Designing a minibinder against adenosine 5'-phosphosulfate reductase

The binder covers a stretch of adenosine 5'-phosphosulfate reductase that runs from a helix near the enzyme's N-terminus, across loops and basic side chains, to a pocket lined by strands. Every structure and outcome here comes from computation, and none has been tested experimentally.

Target: MSETFVRQWGGTSTTPAHGLSPEDVRRLNAEFAERPAEALLQWALERFHPRIALASSFGAEDVVLIDMLWRLQPQARVFTLDTWRLPTETYDVMDRVRERYGIAVEIYTPDPDEVAEMVRAHGYNLMYRSVELRKLCCHVRKVRPLARALAGLDAWITGLRREQAVTRAHVAKIEWDAAHGGRVKLNPLADWSWEQVWAYIRRHDVPYNVLHDRGYPSIGCAPCTRAVQPGEDPRAGRWWWERNPALQECGLHVADDPARVPITLSSREDMAASSA

Starting binder: GFKEDMEEFFEEYKELAIEYAGEEEVLEKIEKQFLKDAEEFLEDHEPNEEEKEEFMVYKDIMLSFIRSMADIPF

Here is the predicted structure of the unmutated complex.
């Protein structure tokens, strides 16, 4: 396989220095498949520290990982994306975690000129007007800052769990992250239930976001997060105004004509328009 | 030939995944269609063992890419 082709698909201009192939990562994932989260974290810290960090949104899963990392390596690195639109309660838990563990969380903010230009052109609450404007907002406030946070890393850790959503059923404990330059992505809680997360928090008296007590199983930017009702999907409170059955059908039409998919990619605007 | 068709197939899915970055539900549907189309691609082209091995490497990378575009932890 062409080295140029792999680099093009990595999605970043920087290349990690870990030296692991996708095949190596698959083998490691199989090795750790049935092992506890702490064993995976111990191995990852020994392998990658200090070029590894937890990406923390300070939700329940993330504060569990912070407590585990602190117990294993008090100098473990944690970063967050401060979008400037987070709930007050999220900033409160960040301060409580800082006080509890003595960690210096690495803060990545959006580019202020990009935010100012976006808001001048489209308003502060542009995310409610269209899917395309919500994607612009997330790109400016989250995607670009994440790229900056990852630039110096060989590996990163997330709080993703398979149980969080049907779309996450395939989350592996160790992944080759093609979208982020082939960095190693670690999901130590991939096989944890919500009950296991909260059992850990209670057992170790871990500081957590008070919004979880108010019916918020998933917490992002304040404008894009609401409480869910009992029985609702845990992520029903994220971007809820965009939930439209027509959007779910749009992706299915990409390959309706098997002889043609290559040519039709230049017309993908038709699919984006129909999904809005 | 096979290699040209294969590279075009994966480039089209890469562009599609980028277009819907962060759209978890749409990207799940794209993933399912990708896996179906990848299987049909192999059936239609009947690659030799070397060609099939190369295709499977690209398939794994593309699958990782689609999933990573869907799984933003913020």
């Amino acid at each position: 396989m062409s080295e140029t082709f792999v680099r093009q698909w990595g999605g970043t201009s920087t290349t990690p220095a870990h030296g692991l192939s996708p095949e190596d990562v698959r083998r490691l994932n199989a090795e750790f498949a049935e092992r506890p989260a702490e064993a995976l974290l111990q191995w990852a810290l020994e392998r990658f520290h200090p070029r590894i960090a937890l990406a923390s949104s300070f939700g329940a899963e993330d504060v569990v990982l912070i407590d585990m990392l602190w117990r294993l390596q008090p100098q473990a690195r944690v970063f967050t994306l401060d979008t400037w639109r987070l709930p007050t309660e999220t900033y409160d838990v960040m301060d409580r975690v800082r006080e509890r563990y003595g960690i210096a969380v690495e803060i990545y903010t959006p580019d202020p000129d990009e935010v100012a230009e976006m808001v001048r052109a489209h308003g502060y609450n542009l995310m409610y007007r269209s899917v395309e404007l919500r994607k612009l907002c997330c790109h400016v406030r989250k995607v670009r800052p994440l790229a900056r946070a990852l630039a110096g890393l060989d590996a990163w850790i997330t709080g993703l769990r398979r149980e969080q959503a049907v779309t996450r059923a395939h989350v592996a404990k160790i992944e080759w992250d093609a979208a982020h330059g082939g960095r190693v992505k670690l999901n130590p809680l991939a096989d944890w239930s919500w009950e296991q997360v909260w059992a850990y928090i209670r057992r170790h008296d871990v500081p957590y976001n008070v919004l979880h007590d108010r019916g918020y199983p998933s917490i992002g930017c304040a404008p894009c997060t609401r409480a869910v009702q009992p029985g609702e999907d845990p992520r029903a409170g994220r971007w809820w105004w965009e939930r439209n059955p027509a959007l779910q059908e749009c992706g299915l039409h990409v390959a309706d004509d098997p002889a043609r998919v290559p040519i039709t990619l230049s017309s993908r605007e038709d699919m984006a328009a129909s999904s809005a | 030939g096979f290699k040209e068709d294969m590279e075009e197939f994966f480039e089209e899915y890469k562009e599609l995944a980028i277009e819907y970055a962060g759209e978890e539900e749409v990207l799940e549907k794209i993933e399912k269609q990708f896996l179906k189309d990848a299987e049909e691609f192999l059936e239609d082209h009947e690659p030799n063992e070397e060609e099939k091995e190369e295709f499977m490497v690209y398939k794994d990378i593309m699958l990782s890419f689609i999933r990573s575009m869907a799984d933003i932890p913020f």

The binder has three helices and a short tail. Initially, its I61, M62 and F65 gather around target W9, while its terminal F74 occupies the pocket. Each step mutates the working design, the best so far, and is compared with it.

Problem. Would E15→K, E25→R and E31→K hurt how this binder sticks to the target?

Solution. No, likely no real effect, so they are set aside. Binder positions 15 and 31 have no steady contact either way. In helix 2, E25 grazes target T167 and R243; arginine rests against R243 despite their like charges, and the pose shifts.

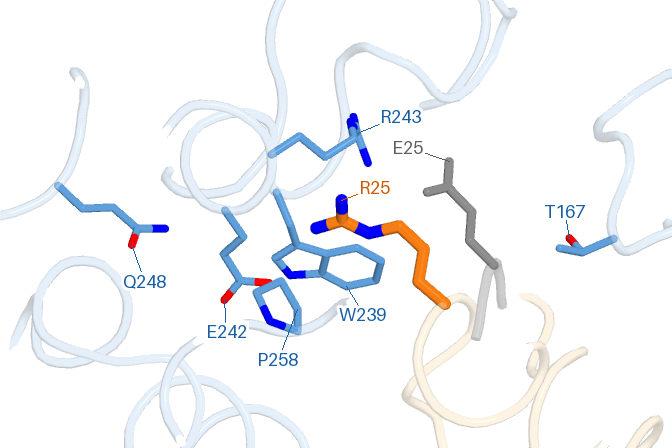
E25→R near target T167 and R243, with the old side chain gray, the new one orange and target residues blue. In every panel, a dashed line is a polar contact in that particular model; the text follows the consensus of the predictions, so the two can differ.

Problem. Assume M62→Q is introduced. Is binding predicted to drop?

Solution. No, it is predicted to stay level, and methionine remains. Both side chains lie against target W9, though binder Y58 loses touch with target M1. This helix 3 position apparently tolerates a polar group of similar reach.

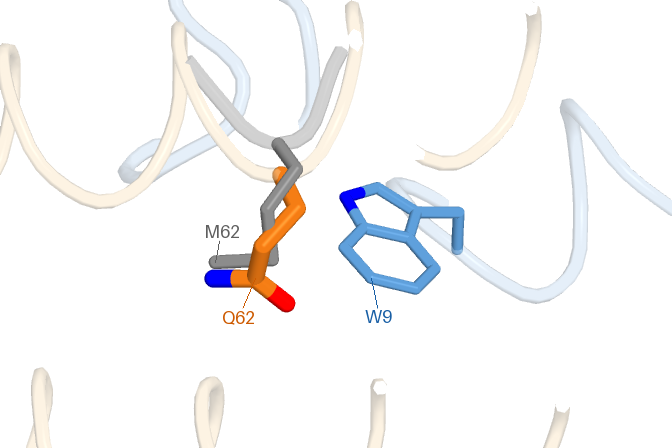
M62→Q beside target W9.

Problem. How does E12→D change binding?

Solution. It leaves predicted binding as is and is not kept. The pose shifts, but this helix 1 acid merely goes from brushing target L265 to brushing P262, probably too little contact to matter.

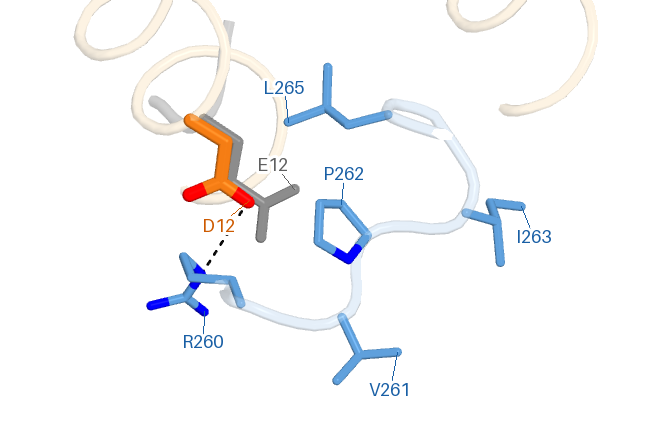
E12→D near target P262 and L265.

Problem. Would E15→D, E54→D and F74→Q weaken the binder's hold?

Solution. Yes, they are predicted to hurt badly, and no reliable pose emerges. The two acids had little or no contact, whereas F74 nestled among target A55, S56, S57, F79, T80 and L81. Trading that ring for a polar amide is the likeliest cause, though this step does not isolate it.

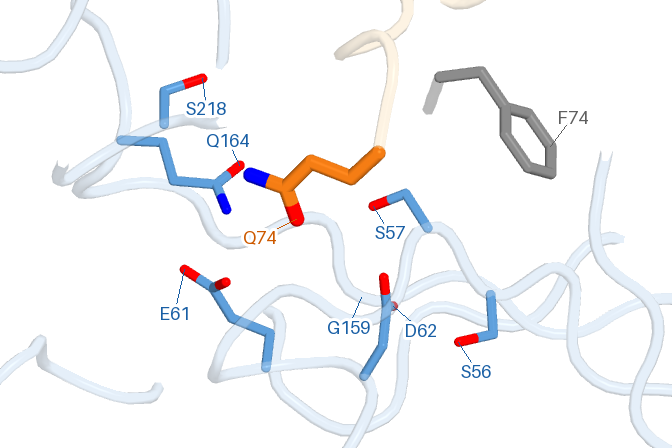
F74→Q with target S56, S57, E61 and D62.

Problem. Assume M62→I, S64→A and R67→K enter helix 3. Is binding predicted to drop?

Solution. Yes, steeply, and the binder's placement becomes uncertain. Before, M62 touched target W9, S64 hydrogen-bonded to the backbone of target W176 and A178, and R67 leaned on target H170. Alanine has no hydroxyl and isoleucine branches near the backbone, but the blame cannot be divided.

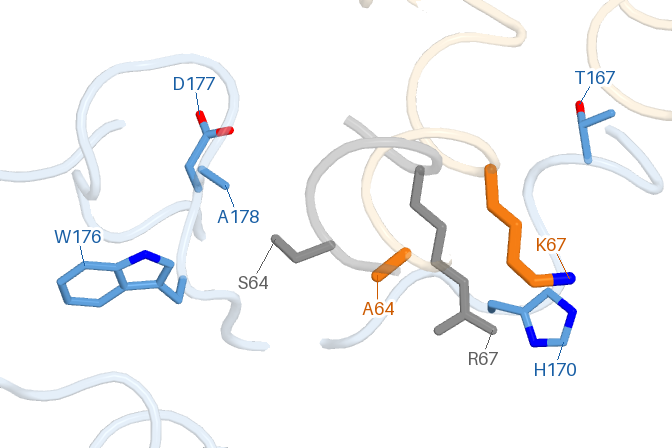
R67→K and S64→A near target H170, W176 and A178.

Problem. What do I61→A, F65→V and F74→L do to binding?

Solution. They severely erode predicted binding, leaving no trustworthy pose. I61 and F65 covered target W9, F65 also met target A178 and A179, and F74 filled the pocket. All three replacements are nonpolar but smaller, suggesting that volume or shape matters somewhere among them.

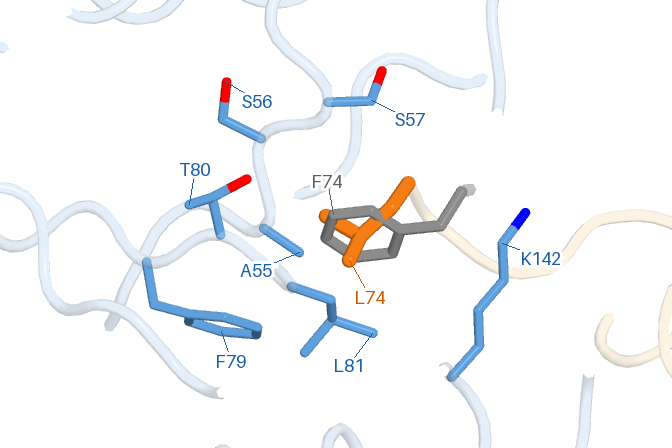
F74→L among target A55, F79 and L81.

Problem. Would E31→R hurt binding?

Solution. No, little change is expected, and glutamate stays. Where E31 had no steady partner, arginine touches and hydrogen-bonds to target H170. The shifted pose also brings binder R67 against target V171 and near positively charged K185, and parts binder Y58 from target M1. Gains and losses may cancel.

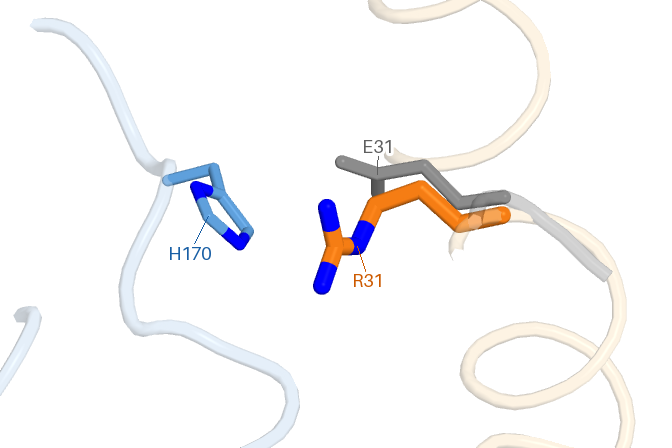
E31→R beside target H170.

Problem. Assume F74→W is made. Is binding predicted to fall?

Solution. Yes, it is predicted to fall, and no dependable pose is found. This lone mutation shows that being aromatic is not enough. The pocket around target A55, F79 and L81 accommodates phenylalanine but may be too tight for tryptophan's double ring.

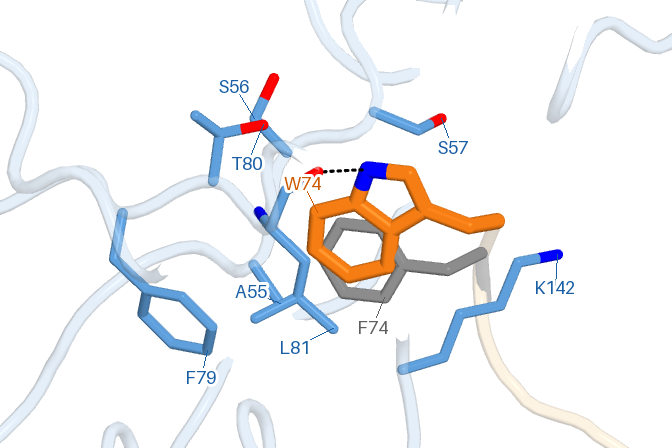
F74→W among target A55, S56, F79 and L81.

Problem. How do E19→K and F65→K affect binding?

Solution. They sharply erode predicted binding, and the binder cannot be placed with confidence. E19 bonded to target K135 through its backbone, which lysine retains, although the charges could now repel. Lysine at 65 would bring charge to the nonpolar patch of target W9, A178 and A179. Either could contribute.

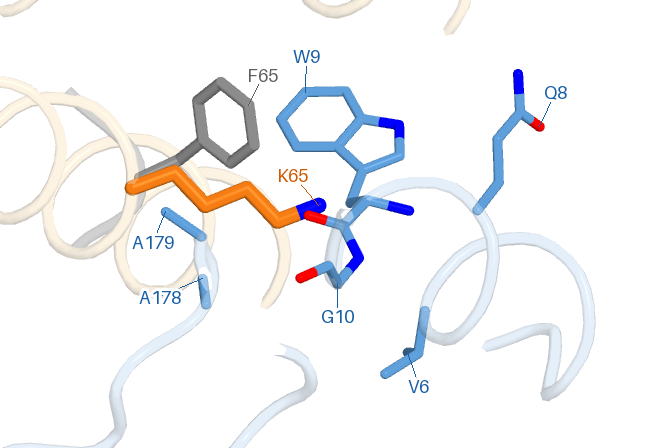
F65→K near target W9, A178 and A179, with the variant laid onto the earlier design's pose.

Problem. Would E25→I and F65→I loosen the binder's grip?

Solution. Yes, they are predicted to hurt, and the pose is unresolved. E25 only skimmed target T167 and R243, so suspicion falls on F65: isoleucine lacks a flat ring to lay against target W9. Still, position 65 never changes alone.

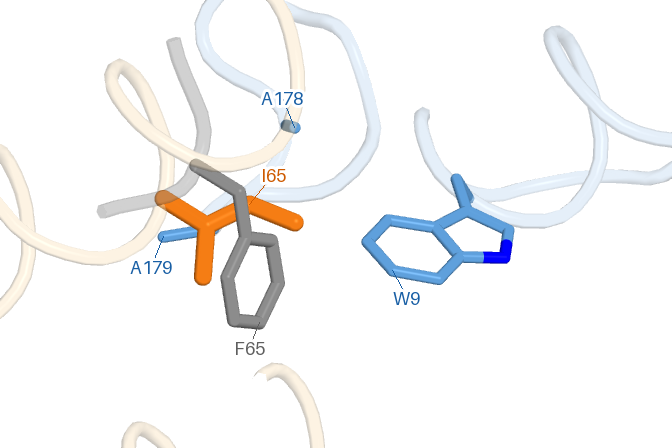
F65→I beside target W9, A178 and A179.

Problem. Assume E11→A and K29→L are introduced. Is binding predicted to drop?

Solution. No, it should stay level, and neither is adopted. Position 11 gives up faint contact with target W9, while position 29, previously unengaged, grazes target L252 and L265. The pose shifts and binder Y58 leaves target M1. Such glancing contacts seem to count for little.

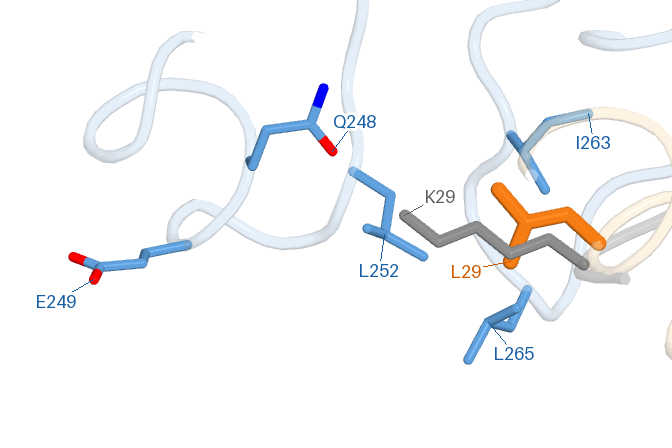
K29→L near target L252 and L265.

Problem. How does P73→V, in the tail, change binding?

Solution. It greatly boosts predicted binding and joins the working design. Proline sat on target W156 and T158; valine meets target C138 and W239 in a shifted pose. The backbones of binder A21 and G22 gain hydrogen bonds to target K135 and R134, while binder K14, S64 and S68 lose theirs to target Q8, W176 and D177. The gain may reflect this overall reseating more than valine itself.

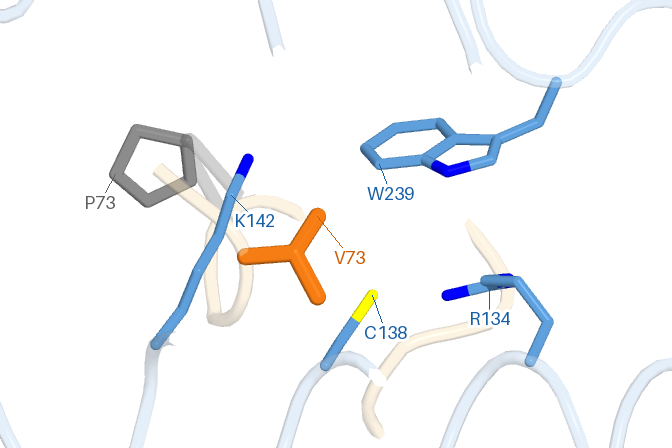
P73→V near target C138 and W239, with the old binder laid onto the new pose.

Problem. Would E54→K and R67→T hurt binding?

Solution. No, they should help, actually, and both are carried forward. R67 lay against target R168 and V171 and formed a salt bridge with target E175; threonine instead hydrogen-bonds to the backbone of target T167. Position 54 leaves target M1 and barely reaches S2. As the pose shifts, binder V57 moves from target M1 to E23, and binder A70 meets T167. A shorter, neutral residue may suit the neighborhood of R168, but neither mutation is tested alone.

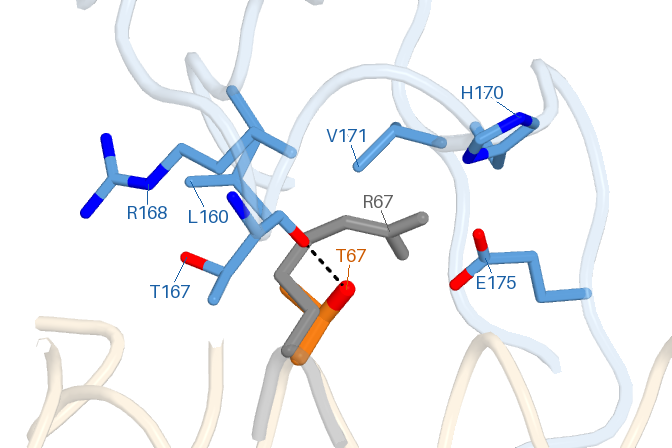
R67→T near target T167, R168 and E175.

Problem. Assume E12→N, I72→L and V73→P are introduced. Is binding predicted to drop?

Solution. No, it is predicted to rise, and all three are kept. Position 12 has no steady contact before or after. I72 touched target C138, whereas leucine settles against target K142, V143 and L146. V73 had by now lost steady contact, and the restored proline rests on target W156, T158 and L160. The pose shifts, and binder F74 gains target F79. Better tail packing is a plausible explanation, with the credit unassigned.

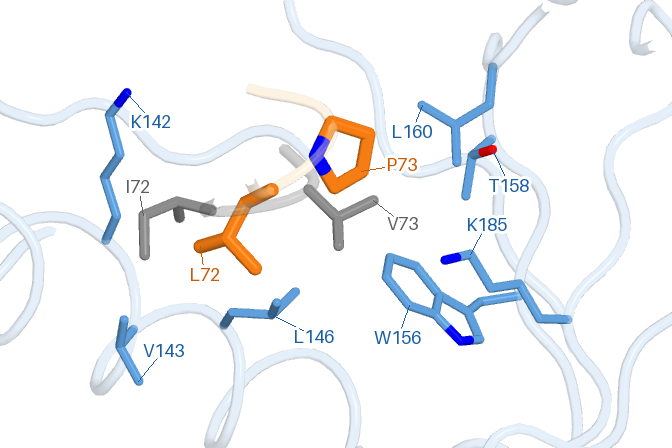
V73→P and I72→L among target V143, L146, W156 and T158.

This is the best design overall, predicted to bind far better than the start. It carries E12→N, E54→K, R67→T and I72→L.

Final binder: GFKEDMEEFFENYKELAIEYAGEEEVLEKIEKQFLKDAEEFLEDHEPNEEEKEKFMVYKDIMLSFITSMADLPF

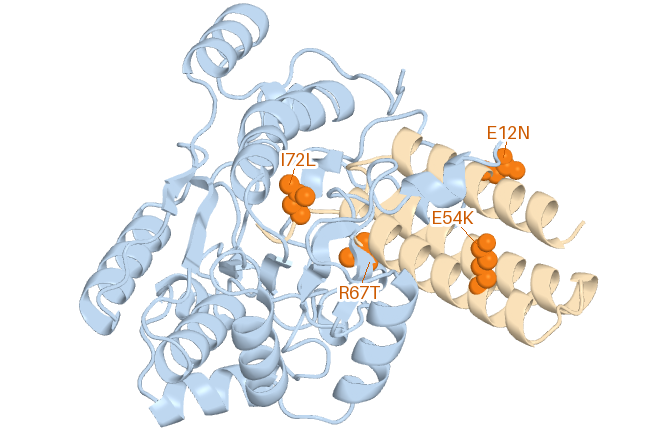
The whole final complex, target pale blue and binder pale orange, with side chains that differ from the start as orange spheres.

What does this target want? The predictions favor a nonpolar tail: phenylalanine at binder position 74 for the pocket, leucine at 72 against target V143 and L146, and proline at 73, though valine does better in the starting context. They also favor retaining binder I61 and F65 over target W9, with methionine or glutamine at 62.

Around these anchors, the favored design uses small hydroxyl side chains, S64 and T67, to hydrogen-bond with target E175 and T167. Binder acids E23, E25, D60 and D71 pair with target K135, R243, R26 and R168, respectively, though these salt bridges are not tested individually.

The predictions argue against tryptophan at 74 and, less directly, against smaller or polar replacements at 65 and 74. Changing side chains that barely reach the target offers little predicted gain by itself.